Mutating a minibinder against a B3/4 domain protein

Our target is a B3/4 domain protein from Caldalkalibacillus, with this sequence: MQLTIDEVITSKLPHLKIGLIRYRGATVSESPKMLKGRIELFLEQLKTEHELANISQIPQIDYFRQCFKALGISPSKYRPSSEALLRRVLQGKPFPFIHSAADVNNFVSLYYLMPCGLYDADQLSGSHLTMRLGLPGETYVSLAGKETSAEGKWITADQRGPFGSPIIDADRTKTTFNTTNMLHILYLPDRQKDDQDPLSVLQPIADLFVQMNGGDVVDMKVI

We start from this 88-residue minibinder: MLYKVILKGENNKLEAIAKLVEKNDKFAELLIELDSEDINFDFDTVTVTGKDGKEYTEKMGESADIEYDMDTNTLSVFIFSKELIEKL

The predicted pose of the binder on its target:
């Protein structure tokens, strides 16, 4: 499975880095008490460190808003998914616990303040994936169950069309309790906290995923 | 509770009736149900008429912010000004 980033995106975002992790043989379950507790403790820390009024001043949040603007996408209308999740937390709304795979993905997105997509690899068509802007008239059914325009939006597509986005993912490729093989797409910010190498986050993320969901990491790279 | 809200930007304006859906010591949230999905959200200010009948104007990115939910086609207006929060 190969992901290519279209030239329209790389020309506008020449420093963009995308993390890719592939998992095989996972077992999705209700999230363990240890994972839920770790997430809940982290959410309380976030609420003490940040306020909704100041969210746009967070460097990683601003970075993805600027990426959206550079691609011609209004971040006020089409909010980056990591920002949307953090806004939910700072509003005092409950974390959206779903299952062990999705909960790890959402936790990672909050922890690193970066958009993250986790997809059922067995629902992907073909061996080539393209990250690109959506074409005129192009649509997909989002996780909310609604037909959504992909036109001009930041998406990743397989042979059947859009399946992922830093805005909202498609329903077609969502992970379920039956999912065993997964593709993890990580939108890496231009810098991590404490000037950590962007590549250094992939191993801890993969380790956490396998700890919570079992299985094996079968590929890990940055493009 | 319903409040008159006017959102204004350089090239856009939205006048609406909003419902207060959350209020605490840090913010108030006013919810607008939209009729159209073809809206420019690049607003500079929001003006809210408080319970006292007075208009309060808040600056986007400072004392107010918005959040669009494309699933429900709703626009949340967050107010961070303590003075206005007390009048909602």
């Amino acid at each position: 499975m190969q992901l290519t980033i279209d030239e329209v995106i790389t020309s506008k975002l020449p420093h963009l880095k995308i993390g890719l992790i592939r998992y095989r043989g996972a077992t999705v379950s209700e999230s363990p008490k240890m994972l839920k507790g770790r997430i809940e403790l982290f959410l309380e820390q976030l609420k003490t460190e940040h306020e909704l009024a100041n969210i746009s001043q967070i460097p990683q949040i601003d970075y993805f808003r600027q990426c959206f603007k550079a691609l011609g996408i209004s971040p006020s209308k089409y909010r980056p998914s990591s920002e949307a999740l953090l806004r939910r937390v700072l509003q005092g709304k409950p974390f959206p616990f779903i299952h062990s795979a999705a909960d790890v993905n959402n936790f990672v997105s909050l922890y690193y303040l970066m958009p993250c997509g986790l997809y059922d690899a067995d629902q992907l068509s073909g061996s080539h994936l393209t990250m690109r802007l959506g074409l005129p008239g192009e649509t997909y059914v989002s996780l909310a169950g609604k037909e959504t325009s992909a036109e001009g939006k930041w998406i990743t597509a397989d042979q059947r069309g859009p399946f992922g986005s830093p805005i909202i993912d498609a329903d077609r490729t969502k992970t379920t309790f039956n999912t065993t093989n997964m593709l993890h797409i990580l939108y890496l910010p231009d810098r991590q906290k404490d000037d950590q190498d962007p590549l250094s986050v992939l191993q801890p993320i993969a380790d956490l995923f396998v700890q919570m969901n079992g299985g094996d990491v079968v590929d890990m790279k940055v493009i | 509770m319903l409040y008159k809200v006017i959102l204004k930007g350089e090239n856009n304006k939205l006048e609406a009736i909003a419902k207060l859906v959350e209020k605490n010591d840090k913010f108030a949230e006013l919810l607008i149900e939209l009729d159209s999905e073809d809206i420019n959200f690049d607003f500079d200010t929001v003006t809210v008429t408080g319970k006292d009948g007075k208009e309060y104007t808040e600056k986007m990115g400072e004392s107010a912010d918005i959040e669009y939910d494309m699933d429900t086609n709703t626009l949340s207006v967050f107010i961070f000004s303590k003075e206005l929060i007390e009048k909602l």

Every structure and every effect on binding described here comes from computation, not experiment.

Variant F41E, modelled against the target, shows a large loss in affinity. In the starting design, the binder's loop residue Phe41 rests against the target's Lys77. With glutamate there, the binder can no longer be placed reliably. An acid beside a lysine may sound attractive, but much of a lysine side chain is hydrocarbon, and this spot probably needs a nonpolar partner for it. We keep the starting design.

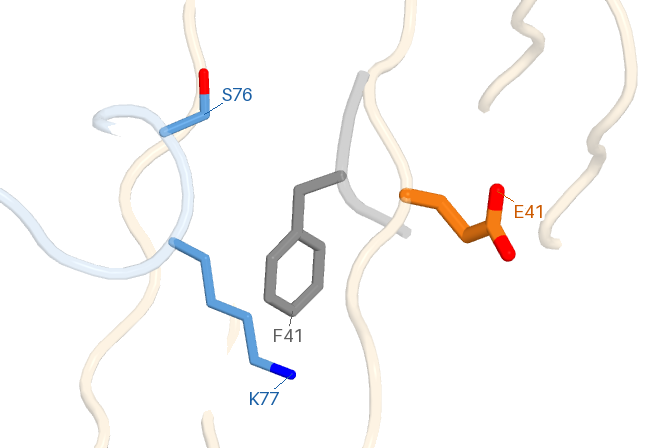
F41E is laid onto the earlier design's pose near target Ser76 and Lys77, with the old side chain gray, the new one orange and target residues blue. Only one of the repeated predictions is pictured each time, with dashes for its possible hydrogen bonds; only those that persist from model to model count as bonds in the text.

In predicted binding, the F41M variant is improved. Where phenylalanine touches only the target's Lys77, methionine lies against both Lys77 and Ser76. It is still nonpolar, but slimmer and more flexible, which may let it follow this target loop more closely. F41M becomes the running best.

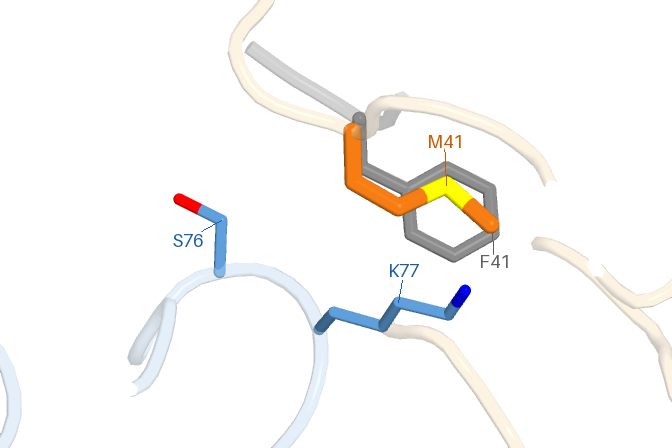
F41M is shown beside target Ser76 and Lys77.

After E37D+D65N, the computed affinity is lower. The binder's shorter Asp37 keeps the backbone hydrogen bond to target Lys77 but loses the salt bridge to Lys146. On the binder's sixth strand, neutral Asn65 trades a salt bridge with target Arg87 for a hydrogen bond to the backbone of target Leu52. Binder Phe27 also loses touch with target Gln91, and binder Ile39 loses its backbone hydrogen bond to Lys77. The missing charge pairs are a plausible cause, though we cannot divide the blame. Neither mutation is kept.

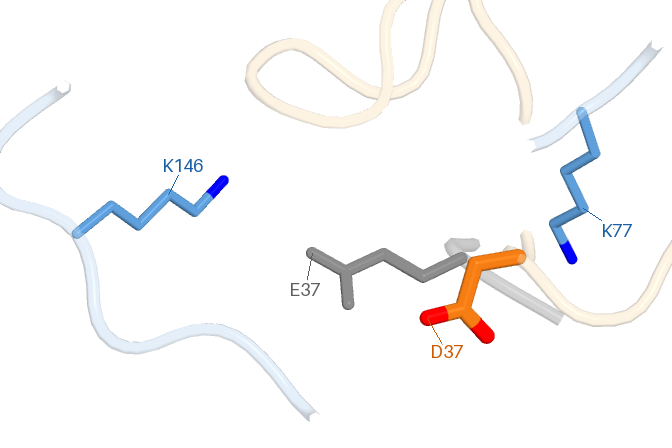
E37D is shown with target Lys77 and Lys146.

With M41F+Y68F, predicted target engagement is reduced relative to the running best. Restoring the binder's Phe41 gives up the contact with target Ser76, while position 68, on the sixth strand, leans on target Lys77 with or without its hydroxyl. We have already seen phenylalanine do worse than methionine at 41, so that reversal could be enough, and the effect of Y68F stays open.

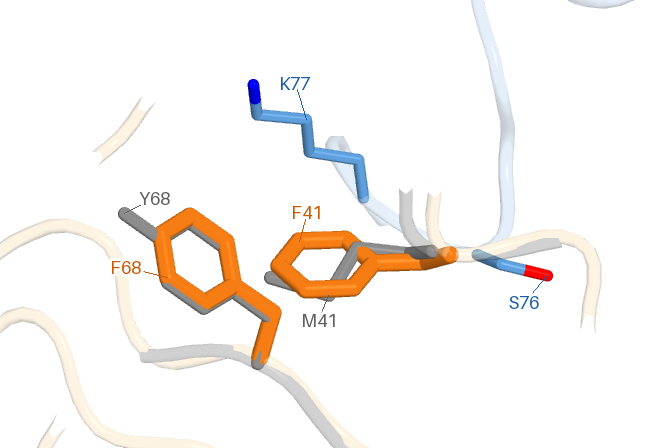
M41F+Y68F is shown next to target Ser76 and Lys77.

For D65K+F78Y, the expected effect on binding is strongly unfavorable. In the running best, binder Asp65 pairs with target Arg87, and Phe78, on the binder's seventh strand, sits against target Leu52 and Gln91. The variant yields no trustworthy arrangement of the complex, so we can only infer why. Lysine would face a like charge, and tyrosine would add a hydroxyl near a leucine. Either could hurt, and we leave both behind.

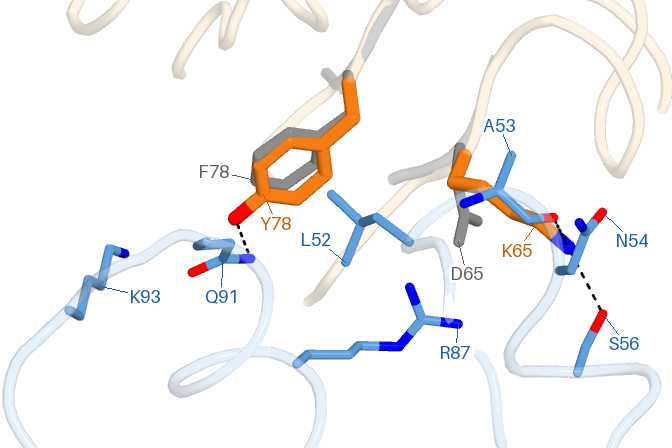
D65K+F78Y is shown among target residues including Leu52, Ala53, Arg87 and Gln91.

Variant D42G+E67R brings a large loss in predicted affinity. Beforehand, the binder's loop residue Asp42 hydrogen bonds to target Ser74, and its strand residue Glu67 to target Gln91. Afterward, it is unclear how the binder would sit. Glycine has no side chain to offer and loosens a loop, while arginine brings positive charge near the target's Arg79 and Arg87. Both are reasonable suspects.

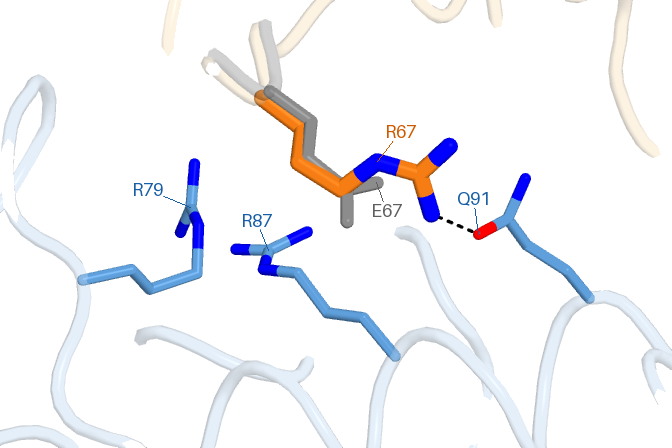
E67R is shown with target Arg79, Arg87 and Gln91.

As for modelled binding, the M41I+F78L variant is impaired. Binder Ile41 still touches target Ser76 and Lys77, but Leu78 reaches only target Leu52, where the ring also reaches Gln91. Binder Glu67 loses its hydrogen bond to Gln91 and settles against target Arg79, and binder Met70 picks up target Thr148. The loosened hold on Gln91 may outweigh those gains, although branched isoleucine could also fit less well. The running best still carries F41M alone.

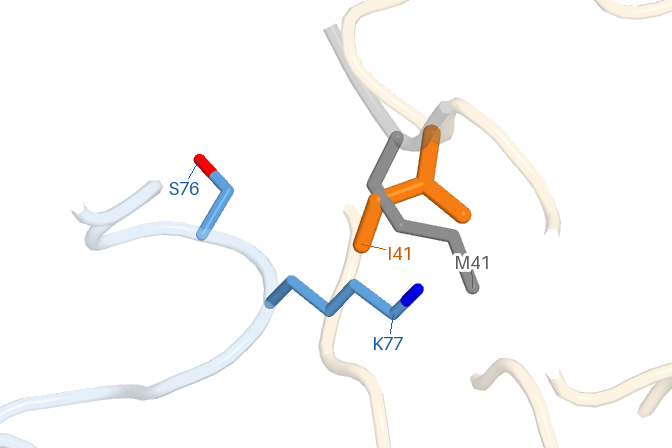
M41I is shown beside target Ser76 and Lys77.

After F80L, the affinity is predicted to be lower. Leucine in this binder loop meets the same target residues as phenylalanine, Leu52 and Ala53, but the binder's nearby Phe78 comes away from Leu52. A new salt bridge from binder Asp65 to target Arg79 and a contact from binder Met70 to target Thr148 do not make up the difference. The larger ring probably covers this nonpolar patch better, so Phe80 stays.

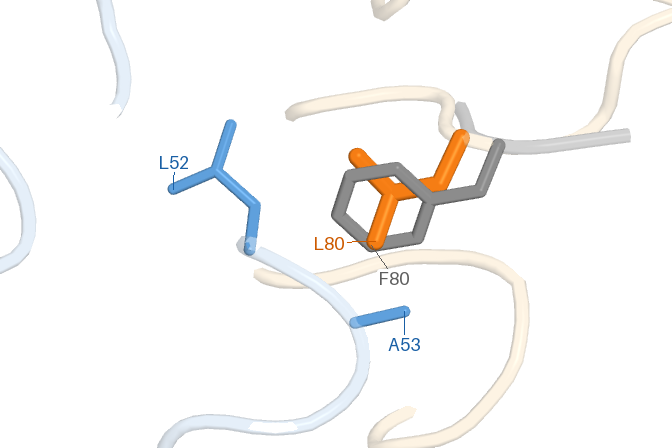
F80L is shown against target Leu52 and Ala53.

With I39D, computed engagement of the target falls below that of the running best. The binder's loop residue Ile39 makes a backbone hydrogen bond to target Lys77. Aspartate instead forms a salt bridge with Lys77 and a hydrogen bond to target Tyr78, while binder Asp38 takes up a backbone bond to Lys77. However, binder Phe27 parts from target Gln91, and binder Glu37 from target Lys146. Those losses, perhaps with the cost of stripping water from a charge, seem to outweigh the new bonds. We keep isoleucine.

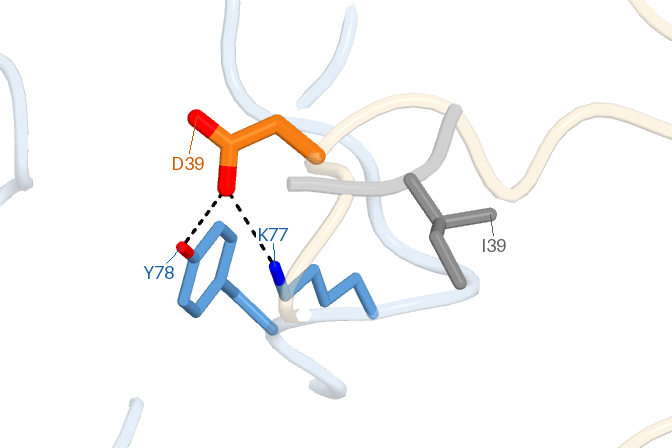
I39D is shown near target Lys77 and Tyr78, with the old binder laid onto the new pose.

The predicted effect of I66K+D71M on binding is very unfavorable. Binder Lys66 keeps the strand's backbone hydrogen bond to target Arg79 and adds a hydrogen bond to Ser76. In a binder loop, Met71 keeps the contact with target Ala144 and adds packing and a backbone bond to Lys146. Yet elsewhere the binder's Glu37 loses its salt bridge to Lys146, Ile39 its backbone bond to Lys77, and Met41 its contact with Ser76. The new side chains may be competing with that loop for the same target residues. Both mutations are dropped.

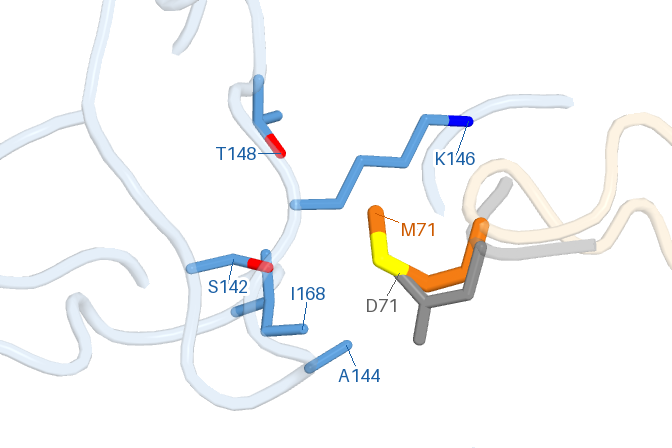
D71M is shown among target residues including Ala144, Lys146 and Ile168.

Variant I17L+M41F, modelled against the target, suffers a large loss in affinity. Ile17, on the binder's second strand, has no lasting contact with the target, whereas Met41 lies on target Ser76 and Lys77. The variant has no dependable placement. Losing methionine probably contributes, but the starting design docks with Phe41, so the contacts do not explain a drop this large.

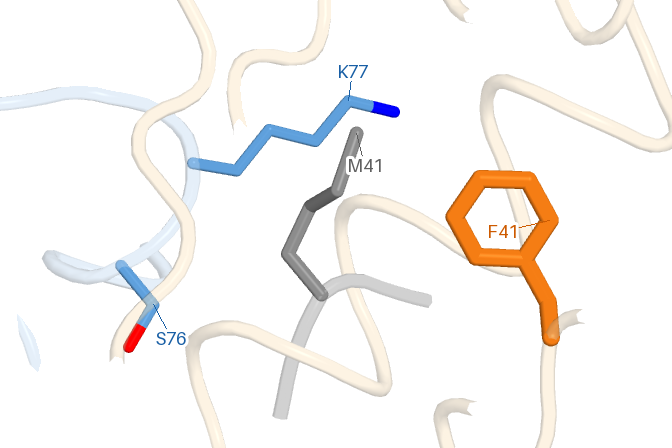
M41F is laid onto the earlier design's pose beside target Ser76 and Lys77.

In computed binding, the F27W variant is improved. The binder's loop residue Phe27 touches only target Gln91, while tryptophan spans both Gln91 and Leu52. Its broader ring system seems to extend the aromatic cover that binder Phe78 and Phe80 give this patch. The running best now carries F27W+F41M.

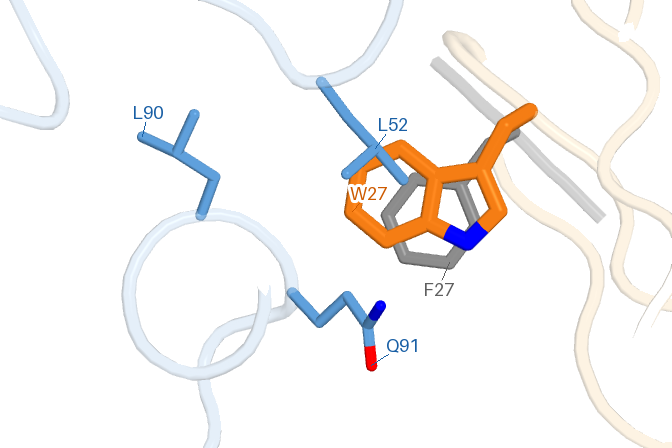
F27W is shown with target Leu52, Leu90 and Gln91.

After E37A+F80M, the expected affinity is much lower. Binder Ala37 retains the backbone hydrogen bond to target Lys77, and Met80 still meets target Leu52 and Ala53. What disappears is a salt bridge elsewhere, between binder Lys26 and target Glu51. Removing the ring at 80 may hurt, as it appears to with leucine, and so may removing an acid near the target's lysines, but the contacts explain this result only in part. Neither mutation goes forward.

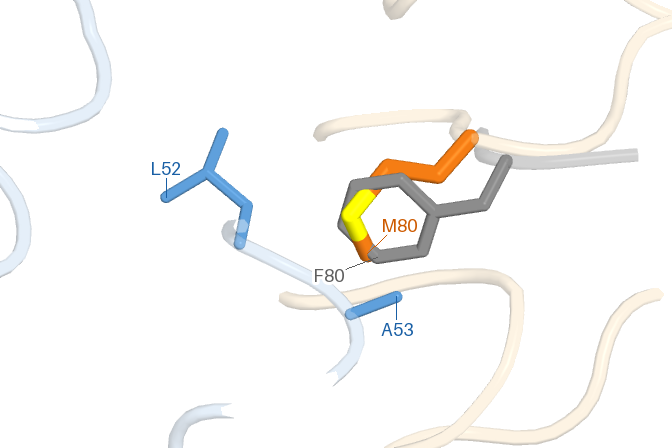
F80M is shown against target Leu52 and Ala53.

With M41R, predicted engagement is sharply reduced relative to the running best. The binder's Met41 nestles against target Ser76 and Lys77, and with arginine no convincing bound arrangement emerges. Repulsion from Lys77 is possible, but glutamate also does badly here, so the simpler inference is that this position tolerates charge of either sign poorly. Methionine stays.

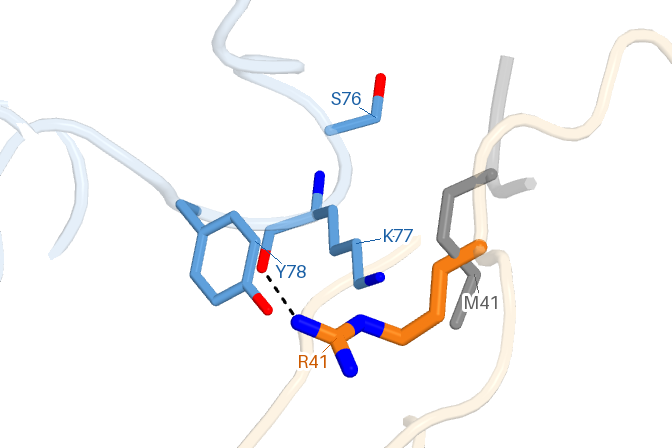
M41R is shown near target Ser76, Lys77 and Tyr78.

For I17K+L84G, the modelled effect on binding is favorable. Position 17 lies on the binder's second strand and position 84 in its helix, and neither makes a persistent target contact before or after mutation. The contacts therefore do not explain the gain. An indirect effect on the binder's shape is conceivable, but we cannot credit either mutation alone. Both join the running best.

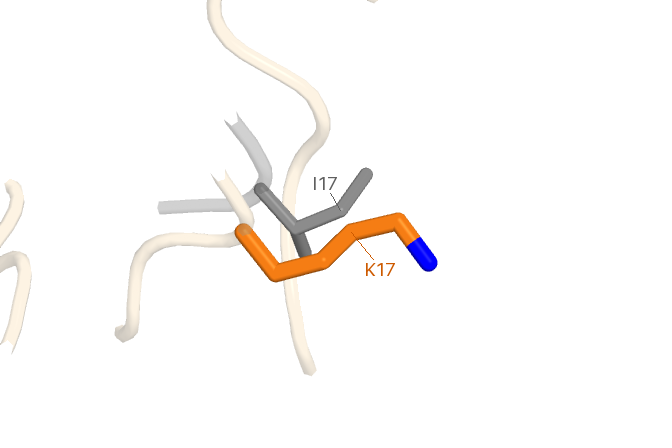
I17K is shown, with no target residue close enough to be drawn.

The best design overall thus carries I17K+F27W+F41M+L84G, and its predicted binding is far better than that of the starting design. Here is its sequence: MLYKVILKGENNKLEAKAKLVEKNDKWAELLIELDSEDINMDFDTVTVTGKDGKEYTEKMGESADIEYDMDTNTLSVFIFSKEGIEKL

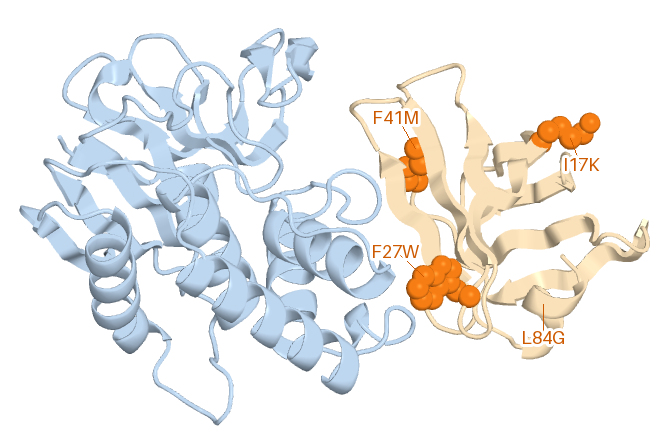
The whole final complex has the target in pale blue and the binder in pale orange, with side chains that differ from the start as orange spheres.

So what does this target want from a binder? In the confidently predicted final complex, much of the packing falls on two patches. At the target's Ser76 and Lys77, the predictions favor a flexible, nonpolar side chain at binder position 41, with methionine the best of those tried. At the target's Leu52, Ala53 and Gln91, they favor large aromatics: tryptophan at 27, phenylalanine at 80 and, less certainly, phenylalanine at 78. Binder Tyr68 adds packing against target Lys77, and Met70 against target Tyr78 and Ile168.

Around these patches, the predictions favor keeping the binder's acids, although that evidence comes from paired mutations. Glu37 and Asp65 pair with target Lys146 and Arg87, while Asp42 and Glu67 hydrogen bond to target Ser74 and Gln91. Backbone hydrogen bonds tie binder positions 37 and 39 to target Lys77, 66 to Arg79, and 70 to Lys146.

The predictions argue against a charge at 41, aspartate at 39, giving up the ring at 80 and, probably, positive charges facing the target's arginines. They also suggest judging each mutation across the whole interface, because a new contact can come at the expense of more useful ones elsewhere.